Target, an RNase III domain-containing protein from Pleosporaceae: MSLSFTSQVLEIEAIVDYVFSKKRLAAEAAQMAAPQIAFVEDNAFKVLYNNKRLAILGEAVLARELCSAWFRMRGSHDDALSPAQWTQLRNDLISNDALAHRGYTVGIDQVIITASSTPTVSPKMVAATFGAIIGAVHEDGGDAAVHKVMQHLGFFDHALLTVTSLFFHSHPQHEQRLVMH

Starting design, a 66-residue minibinder: SEELMPKVKELIKRIAEAVKNGDDEELEEAKEELKELYKESGDELVKRFAEFMIDDVERVLRKNRR

Structure prediction before any mutation:
């Protein structure tokens, strides 16, 4: 058992507001030090792979959840969002640059396990680890856990995914003039 | 599936306690023992464990010096 893994897992759980059943998934999501490392669990050596496969999975999971939100979203005039608006959402929220920025903001850069020969954390590493953490959440808790984590991290706060309506209470009369986009 | 070496179990306990107590001298000693474990072991998983644990101890030591 390594204290680095215990501390990193607790910090990852705090960042995403999710408690992993399989703690190894959280630890693996932060592992960028080597292709494989060995750690001790249950009085036996276990292998912890690097986070590359989880990052690939997480990228797909993020895209799918965001795409579902885009597909189901209706504007103030009950209009579906366009494919151009999907491109805008993807670029704004789950591009490498967007994931890196959010990752630094929430502290993902602090949980990455790096090789001694690579002491600095790059934006690409932060974006990849962000994806890997989402992939780990998906493998541990499924789509419902991912949705809650993405909501907690603010992925659904984008203007295109929110509708301001002035028809609260008392059935507003001039909705077209008062509804905001 | 083999039971862990008594040395590995001992090192894990010593390192955890040394980190908790801020005992840098014990961490340095444990690191040297991990290096010997790496050199002497013919088991690839033991080598990977030792290599990673040495790196982990070095990170703790660098953090404590700041």
């Amino acid at each position: 058992m390594s204290l680095s893994f215990t501390s990193q897992v607790l910090e990852i759980e705090a960042i995403v507001d999710y408690v992993f059943s399989k703690k190894r998934l959280a630890a693996e999501a932060a592992q960028m030090a080597a292709p494989q490392i060995a750690f001790v669990e249950d009085n036996a050596f276990k292998v912890l792979y690097n986070n590359k496969r989880l990052a690939i999975l997480g990228e797909a999971v993020l895209a799918r959840e965001l795409c579902s939100a885009w597909f189901r979203m209706r504007g103030s005039h009950d209009d579906a969002l366009s494919p151009a608006q999907w491109t805008q959402l993807r670029n704004d929220l789950i591009s490498n640059d967007a994931l890196a920025h959010r990752g630094y903001t929430v502290g993902i850069d602090q949980v990455i396990i790096t090789a001694s020969s690579t002491p600095t954390v790059s934006p690409k590493m932060v974006a990849a680890t962000f994806g890997a953490i989402i992939g780990a959440v998906h493998e541990d808790g499924g789509d419902a856990a991912v949705h809650k984590v993405m909501q907690h991290l603010g992925f659904f706060d984008h203007a295109l995914l929110t509708v301001t309506s002035l028809f609260f209470h008392s059935h507003p009369q001039h909705e077209q003039r008062l509804v905001m986009h | 599936s083999e039971e862990l070496m008594p040395k590995v179990k001992e090192l894990i306990k010593r390192i955890a306690e040394a980190v908790k107590n801020g005992d840098d001298e014990e961490l340095e000693e444990a690191k040297e023992e991990l290096k010997e474990l790496y050199k002497e072991s013919g088991d690839e998983l033991v080598k990977r464990f030792a290599e990673f644990m040495i790196d982990d101890v070095e990170r703790v030591l660098r953090k404590n010096r700041r």

The site centred on the target's strand residues I37, V40 and F45, with I113 in a nearby loop. Binder L4, V8, I12, L45, V46 and F49 gathered around target V40 and F45, while binder F52 lay against target I37 and I113. All structures and binding effects here were computed, not measured. Each variant was compared with the reference, the best design up to that point.

F49L/D56L lowered computed binding, and the complex could not be modelled with confidence. Binder F49 had rested on target V40 and F45, whereas binder D56 had no steady partner. Leucine may have filled the aromatic ring's place poorly, though the two substitutions were not tested separately.

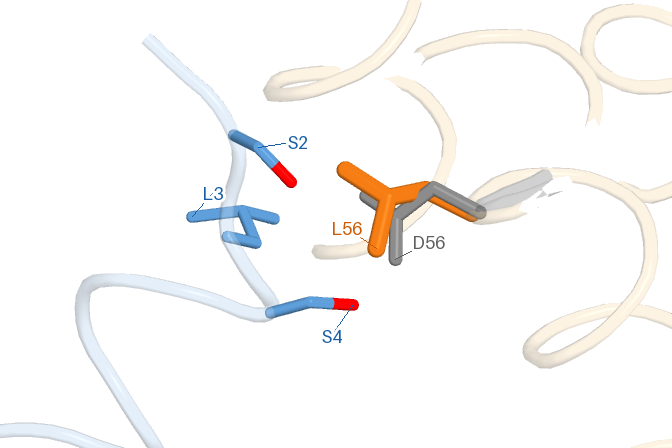
D56L overlaid on the reference pose near target S2, L3 and S4, with the old side chain gray, the new one orange and the target blue. Dashes in these pictures mark polar contacts in a single prediction; the text goes by what most predictions agree on, which may be fewer bonds.

With L4F/F49R, predicted affinity was lower, and no reliable pose emerged. Binder L4 had touched target V40, N43, A44 and F45. The variant enlarged that side chain and put a charge at position 49, probably a costly thing to bury against hydrophobic residues.

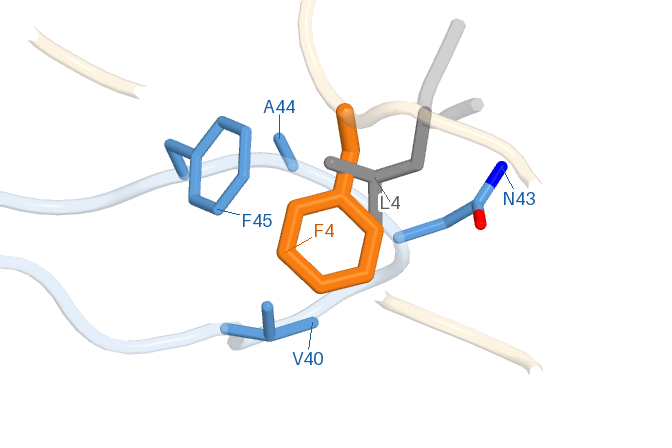
L4F overlaid on the reference pose beside target V40, N43, A44 and F45.

Computed binding went down for V8T/R59L, leaving the binder's placement uncertain. Binder V8 had leaned on target F45, and binder R59 only grazed target I113. Threonine resembles valine in shape, but its hydroxyl may have been ill-suited to an aromatic neighbour.

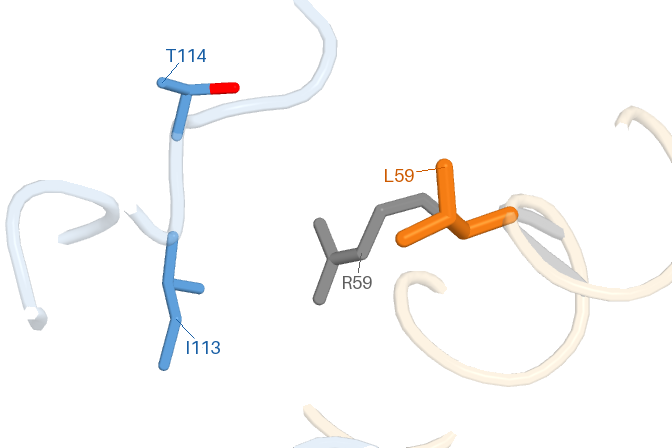
R59L overlaid on the reference pose near target I113 and T114.

L45M/D55N raised predicted affinity and became the reference. On the binder's third helix, the flexible M45 kept leucine's contact with target F45 and also reached target V47. Binder D55 had hardly touched target T114, but N55 hydrogen-bonded to its backbone and to target S116, plausibly because an amide can donate bonds that a carboxylate cannot. Binder R59 also gained a hydrogen bond to target S7. Either substitution could have driven the improvement.

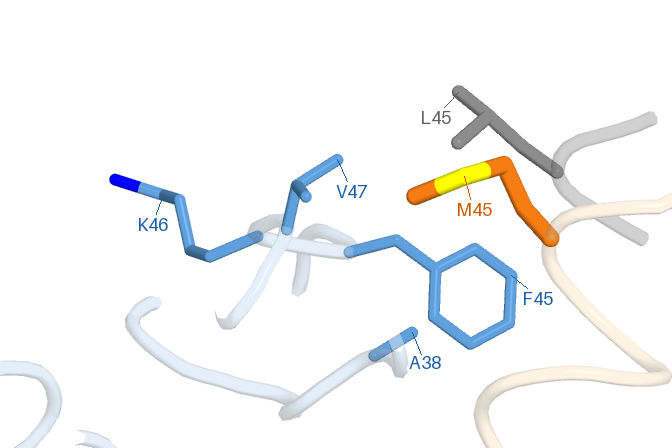
L45M among target A38, F45, K46 and V47.

V8E/R59K sent computed binding sharply down, with no dependable pose. In the reference, binder R59 formed a salt bridge with target E11, hydrogen-bonded to target S7 and the Q110 backbone, and lay against target Q8 and V111. Lysine kept the charge but probably could not serve so many partners, while binder E8 brought an acid to a position facing target F45.

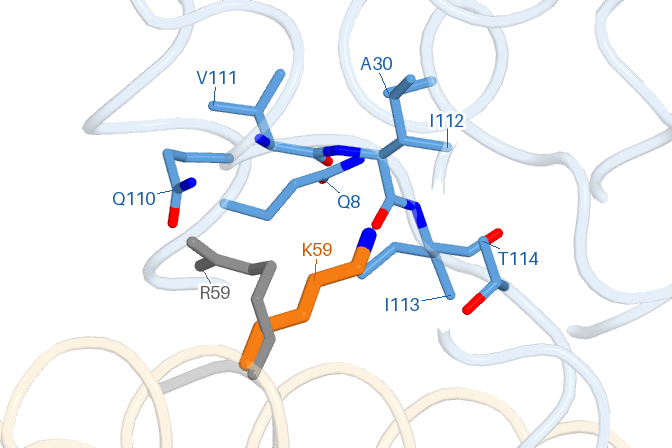
R59K overlaid on the reference pose near target Q8, Q110, V111 and I113.

Predicted affinity was higher for E40T/R48S/K63R, and all three were carried forward. Binder R48 had stretched along target Q36, I37 and A38. The small S48 retained a hydrogen bond to the target A38 backbone and perhaps made room for binder M45, which now touched A38 too. Binder R63 preserved lysine's salt bridge with target E11, and position 40 had no steady contact before or after. Binder F52 gained target F5, although binder N55 lost its bond to target S116.

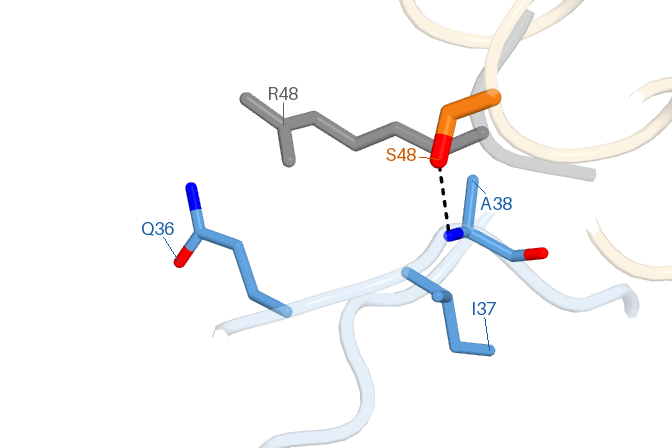
R48S beside target Q36, I37 and A38.

For F52P/M53E, computed binding fell steeply and no convincing complex was obtained. Binder F52 had sat among target F5, Q31, A33, I37 and I113, with binder M53 against target S4. Proline removed that broad ring and, lacking a backbone NH, probably disturbed the third helix. Glutamate added a charge next door.

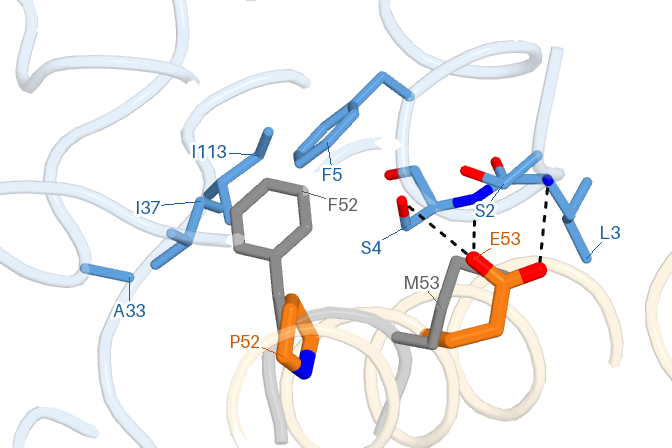
F52P/M53E near target S4, F5, A33, I37 and I113.

K9V/F52P also gave much lower predicted affinity, with the pose unresolved. Valine could not reproduce the side-chain hydrogen bonding available to binder K9, which had bonded to target N43. However, proline at 52 was common to this variant and the previous one, making it the likelier cause.

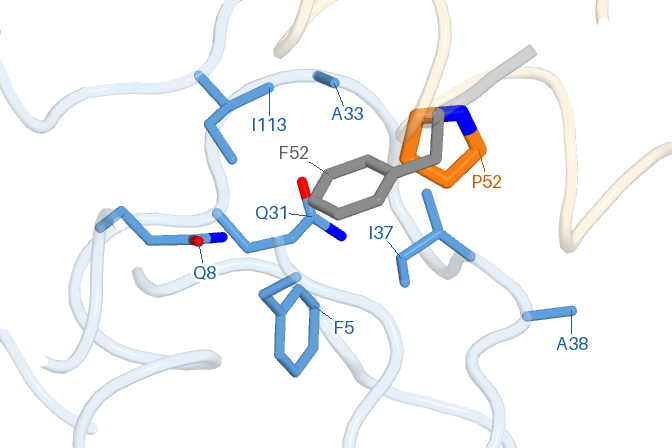
F52P overlaid on the reference pose among target F5, Q31, A33, I37 and I113.

K9V/V46A increased computed binding and became the reference. Binder V9 traded the hydrogen bond for packing against target S2 and N43, and the smaller binder A46 still touched target F45. Binder M53 and D56 picked up target F5, while binder F52 lost target Q31 and I113. Trimming both side chains may have let the helices settle differently. Valine's presence here strengthened the case against proline in the preceding variant.

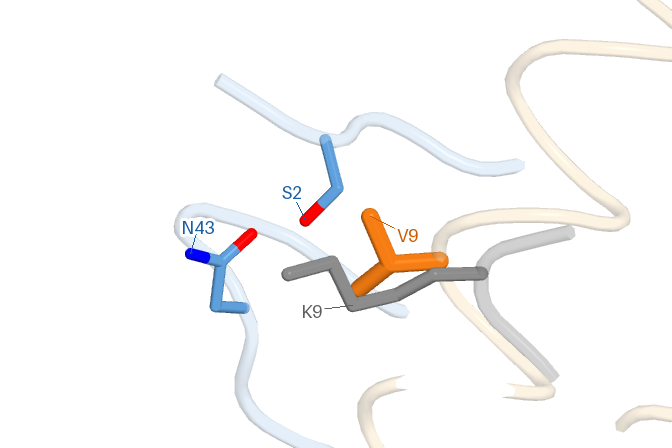
K9V beside target S2 and N43.

Predicted affinity dropped heavily with L4A/R63G, and the model gave no trustworthy pose. Binder L4 only brushed target F45 in this reference, so its contacts explained little. Glycine removed binder R63's salt bridge with target E11 and may also have loosened the end of the helix.

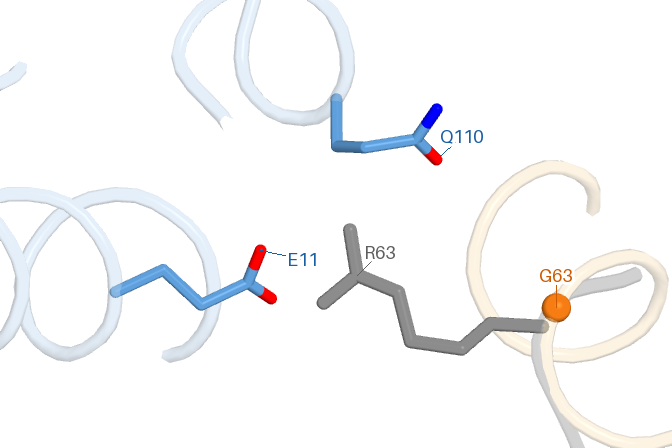
R63G overlaid on the reference pose near target E11 and Q110.

V9I/F49V reduced computed binding greatly. Binder F49 had spanned target S4, V40 and F45, whereas V49 touched target F5 and F45. Binder I9 moved from target S2 and N43 to L3 and V40, and binder M45 lost target A38 and K46. The interface seemed to rearrange without making up for the missing ring.

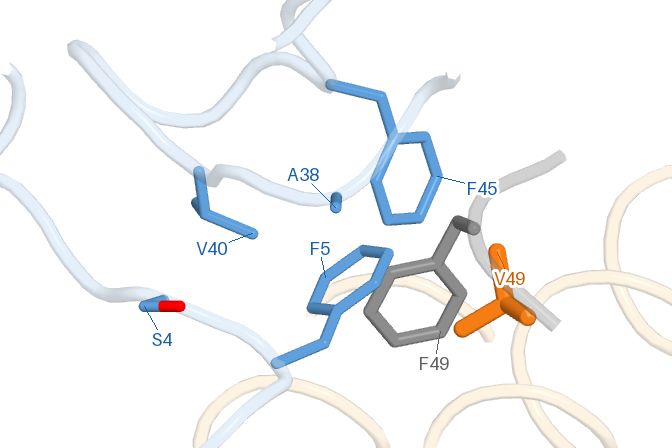
F49V among target S4, F5, A38, V40 and F45.

K13D/M53E/E58K had far lower predicted affinity and could not be placed confidently. Of the three binder residues replaced, only M53 had a steady contact, with target F5. A carboxylate probably suited that ring poorly, consistent with the earlier M53E variant, though the other charge reversals could have destabilised the binder's helices.

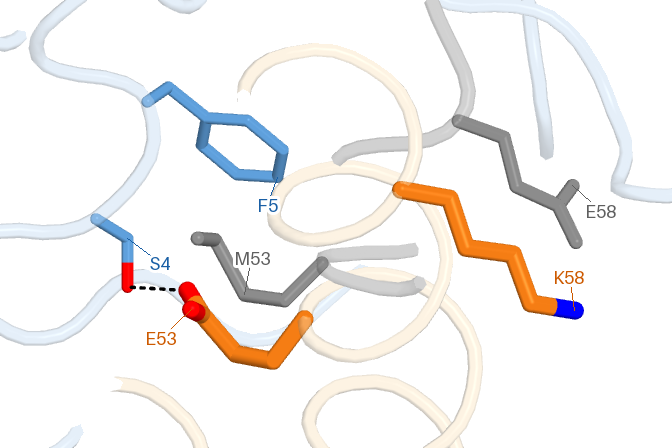
M53E/E58K with target S4 and F5.

With L4Y/V9L/A46L, computed binding went down a long way. Binder Y4 and L46 both touched target F45, but binder L9 merely skimmed target V40 and N43, in place of valine's packing on S2 and N43. Binder M45, S48 and D56 lost packing on target K46, A38 and F5, respectively, despite a new hydrogen bond from D56 to target S7. Three larger side chains may have crowded this end of the interface.

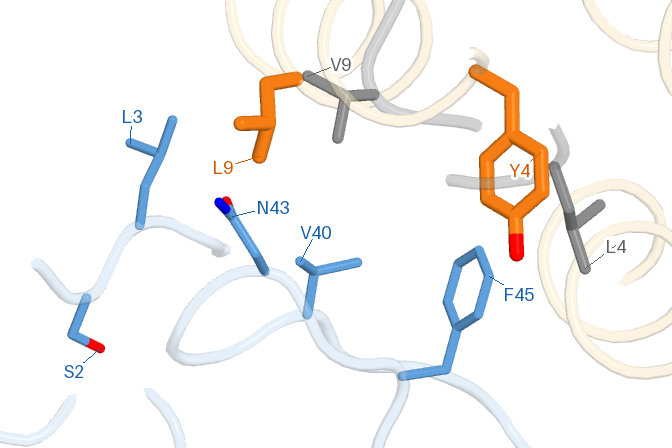
V9L and L4Y near target S2, L3, V40, N43 and F45.

Y38H/V60I gave higher predicted affinity and was kept. Binder position 38, on the second helix, had no steady target contact either way, and binder I60 grazed target S7 just as valine had. The pose shifted, with binder L4 taking up target V40, N43 and A44 as binder M5 left target N43, A44 and F45. The substituted residues' own contacts did not explain the gain.

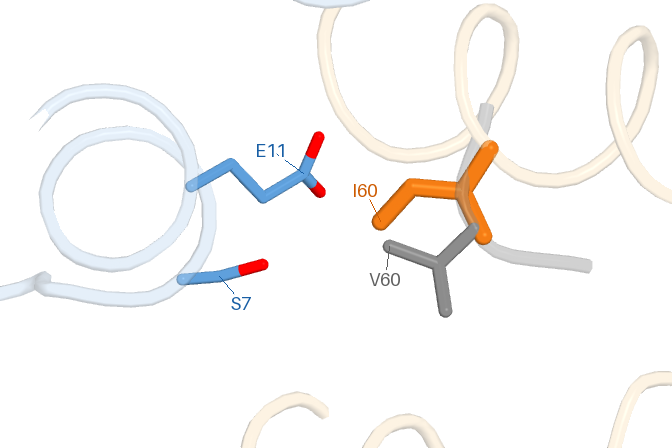
V60I near target S7 and E11.

Computed binding was much weaker for E3I/F49H, with no well-defined pose. Binder E3 had scarcely reached target N43, but binder F49 had been surrounded by target F5, A38, F39, V40 and F45. Histidine's smaller, polar ring was probably a poor match for this hydrophobic cluster.

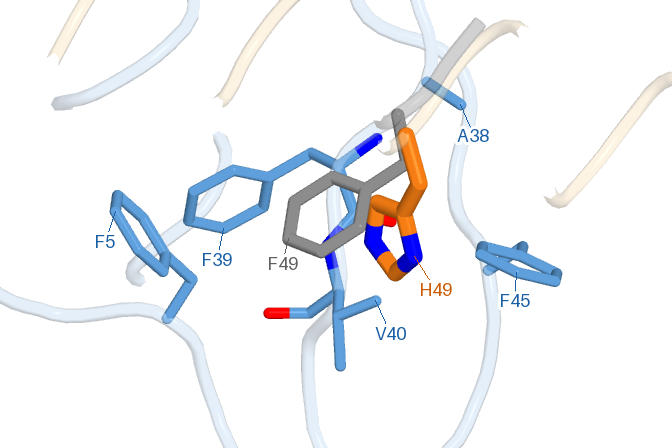
F49H overlaid on the reference pose among target F5, A38, F39, V40 and F45.

I15V/R62E lowered predicted affinity. Binder I15 had reached target F5, and valine, one carbon shorter, no longer did so steadily. Binder E62 likewise lost arginine's faint contact with target T114 and P119. The lost hydrophobic contact was a plausible cause, but it was not isolated.

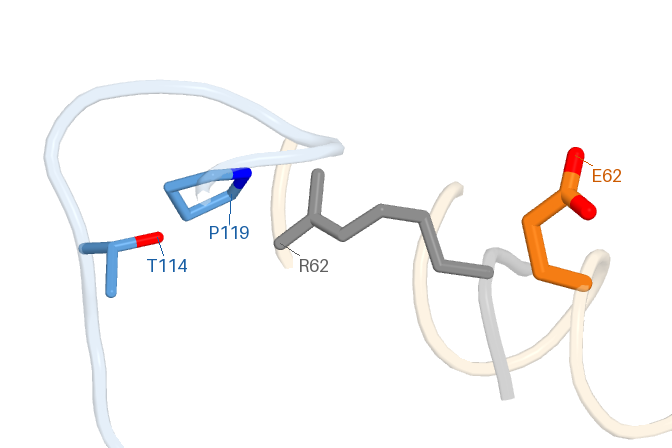
R62E near target T114 and P119.

The best design was therefore the Y38H/V60I variant, which carried K9V/Y38H/E40T/L45M/V46A/R48S/D55N/V60I/K63R relative to the start. Its predicted affinity was far higher than the starting design's, and its interface was modelled with confidence.

Final design: SEELMPKVVELIKRIAEAVKNGDDEELEEAKEELKELHKTSGDEMAKSFAEFMINDVERILRRNRR

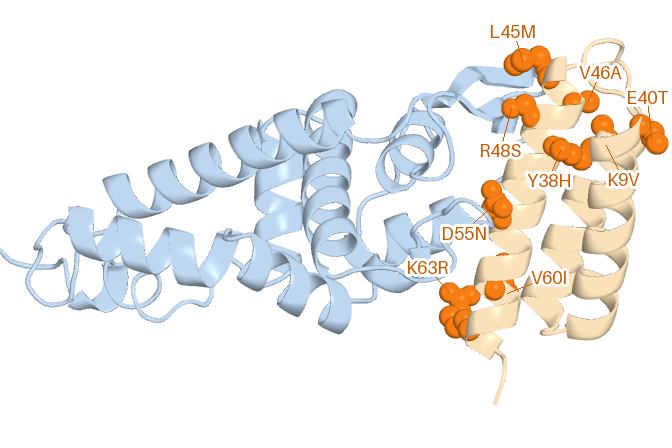
The final complex, with the target pale blue, the binder pale orange and the side chains that differ from the start as orange spheres.

Because substitutions always came in groups, the lessons for single positions remained inferences. The predictions favored a hydrophobic centre built on two binder phenylalanines: F49 against target F5, A38, F39, V40 and F45, and F52 against target F5, I37, F39, L48 and I113. Around them, binder L4, V8 and M45 covered target F45, and binder I12, I15 and M53 covered target F5. Compact residues were favored at binder positions 9, 46 and 48, where valine, alanine and serine were retained.

At the polar edge, the predictions favored binder N55, which in the final model again hydrogen-bonded to target S116, and arginines at binder positions 59 and 63, both forming salt bridges with target E11. They weighed against variants that replaced F49, put proline at 52, placed polar or acidic groups at 8 or 53, or gave up the arginine at 59 or the positive charge at 63. Shortening I15, resizing L4 and enlarging V9 or A46 also appeared only in variants with lower computed binding.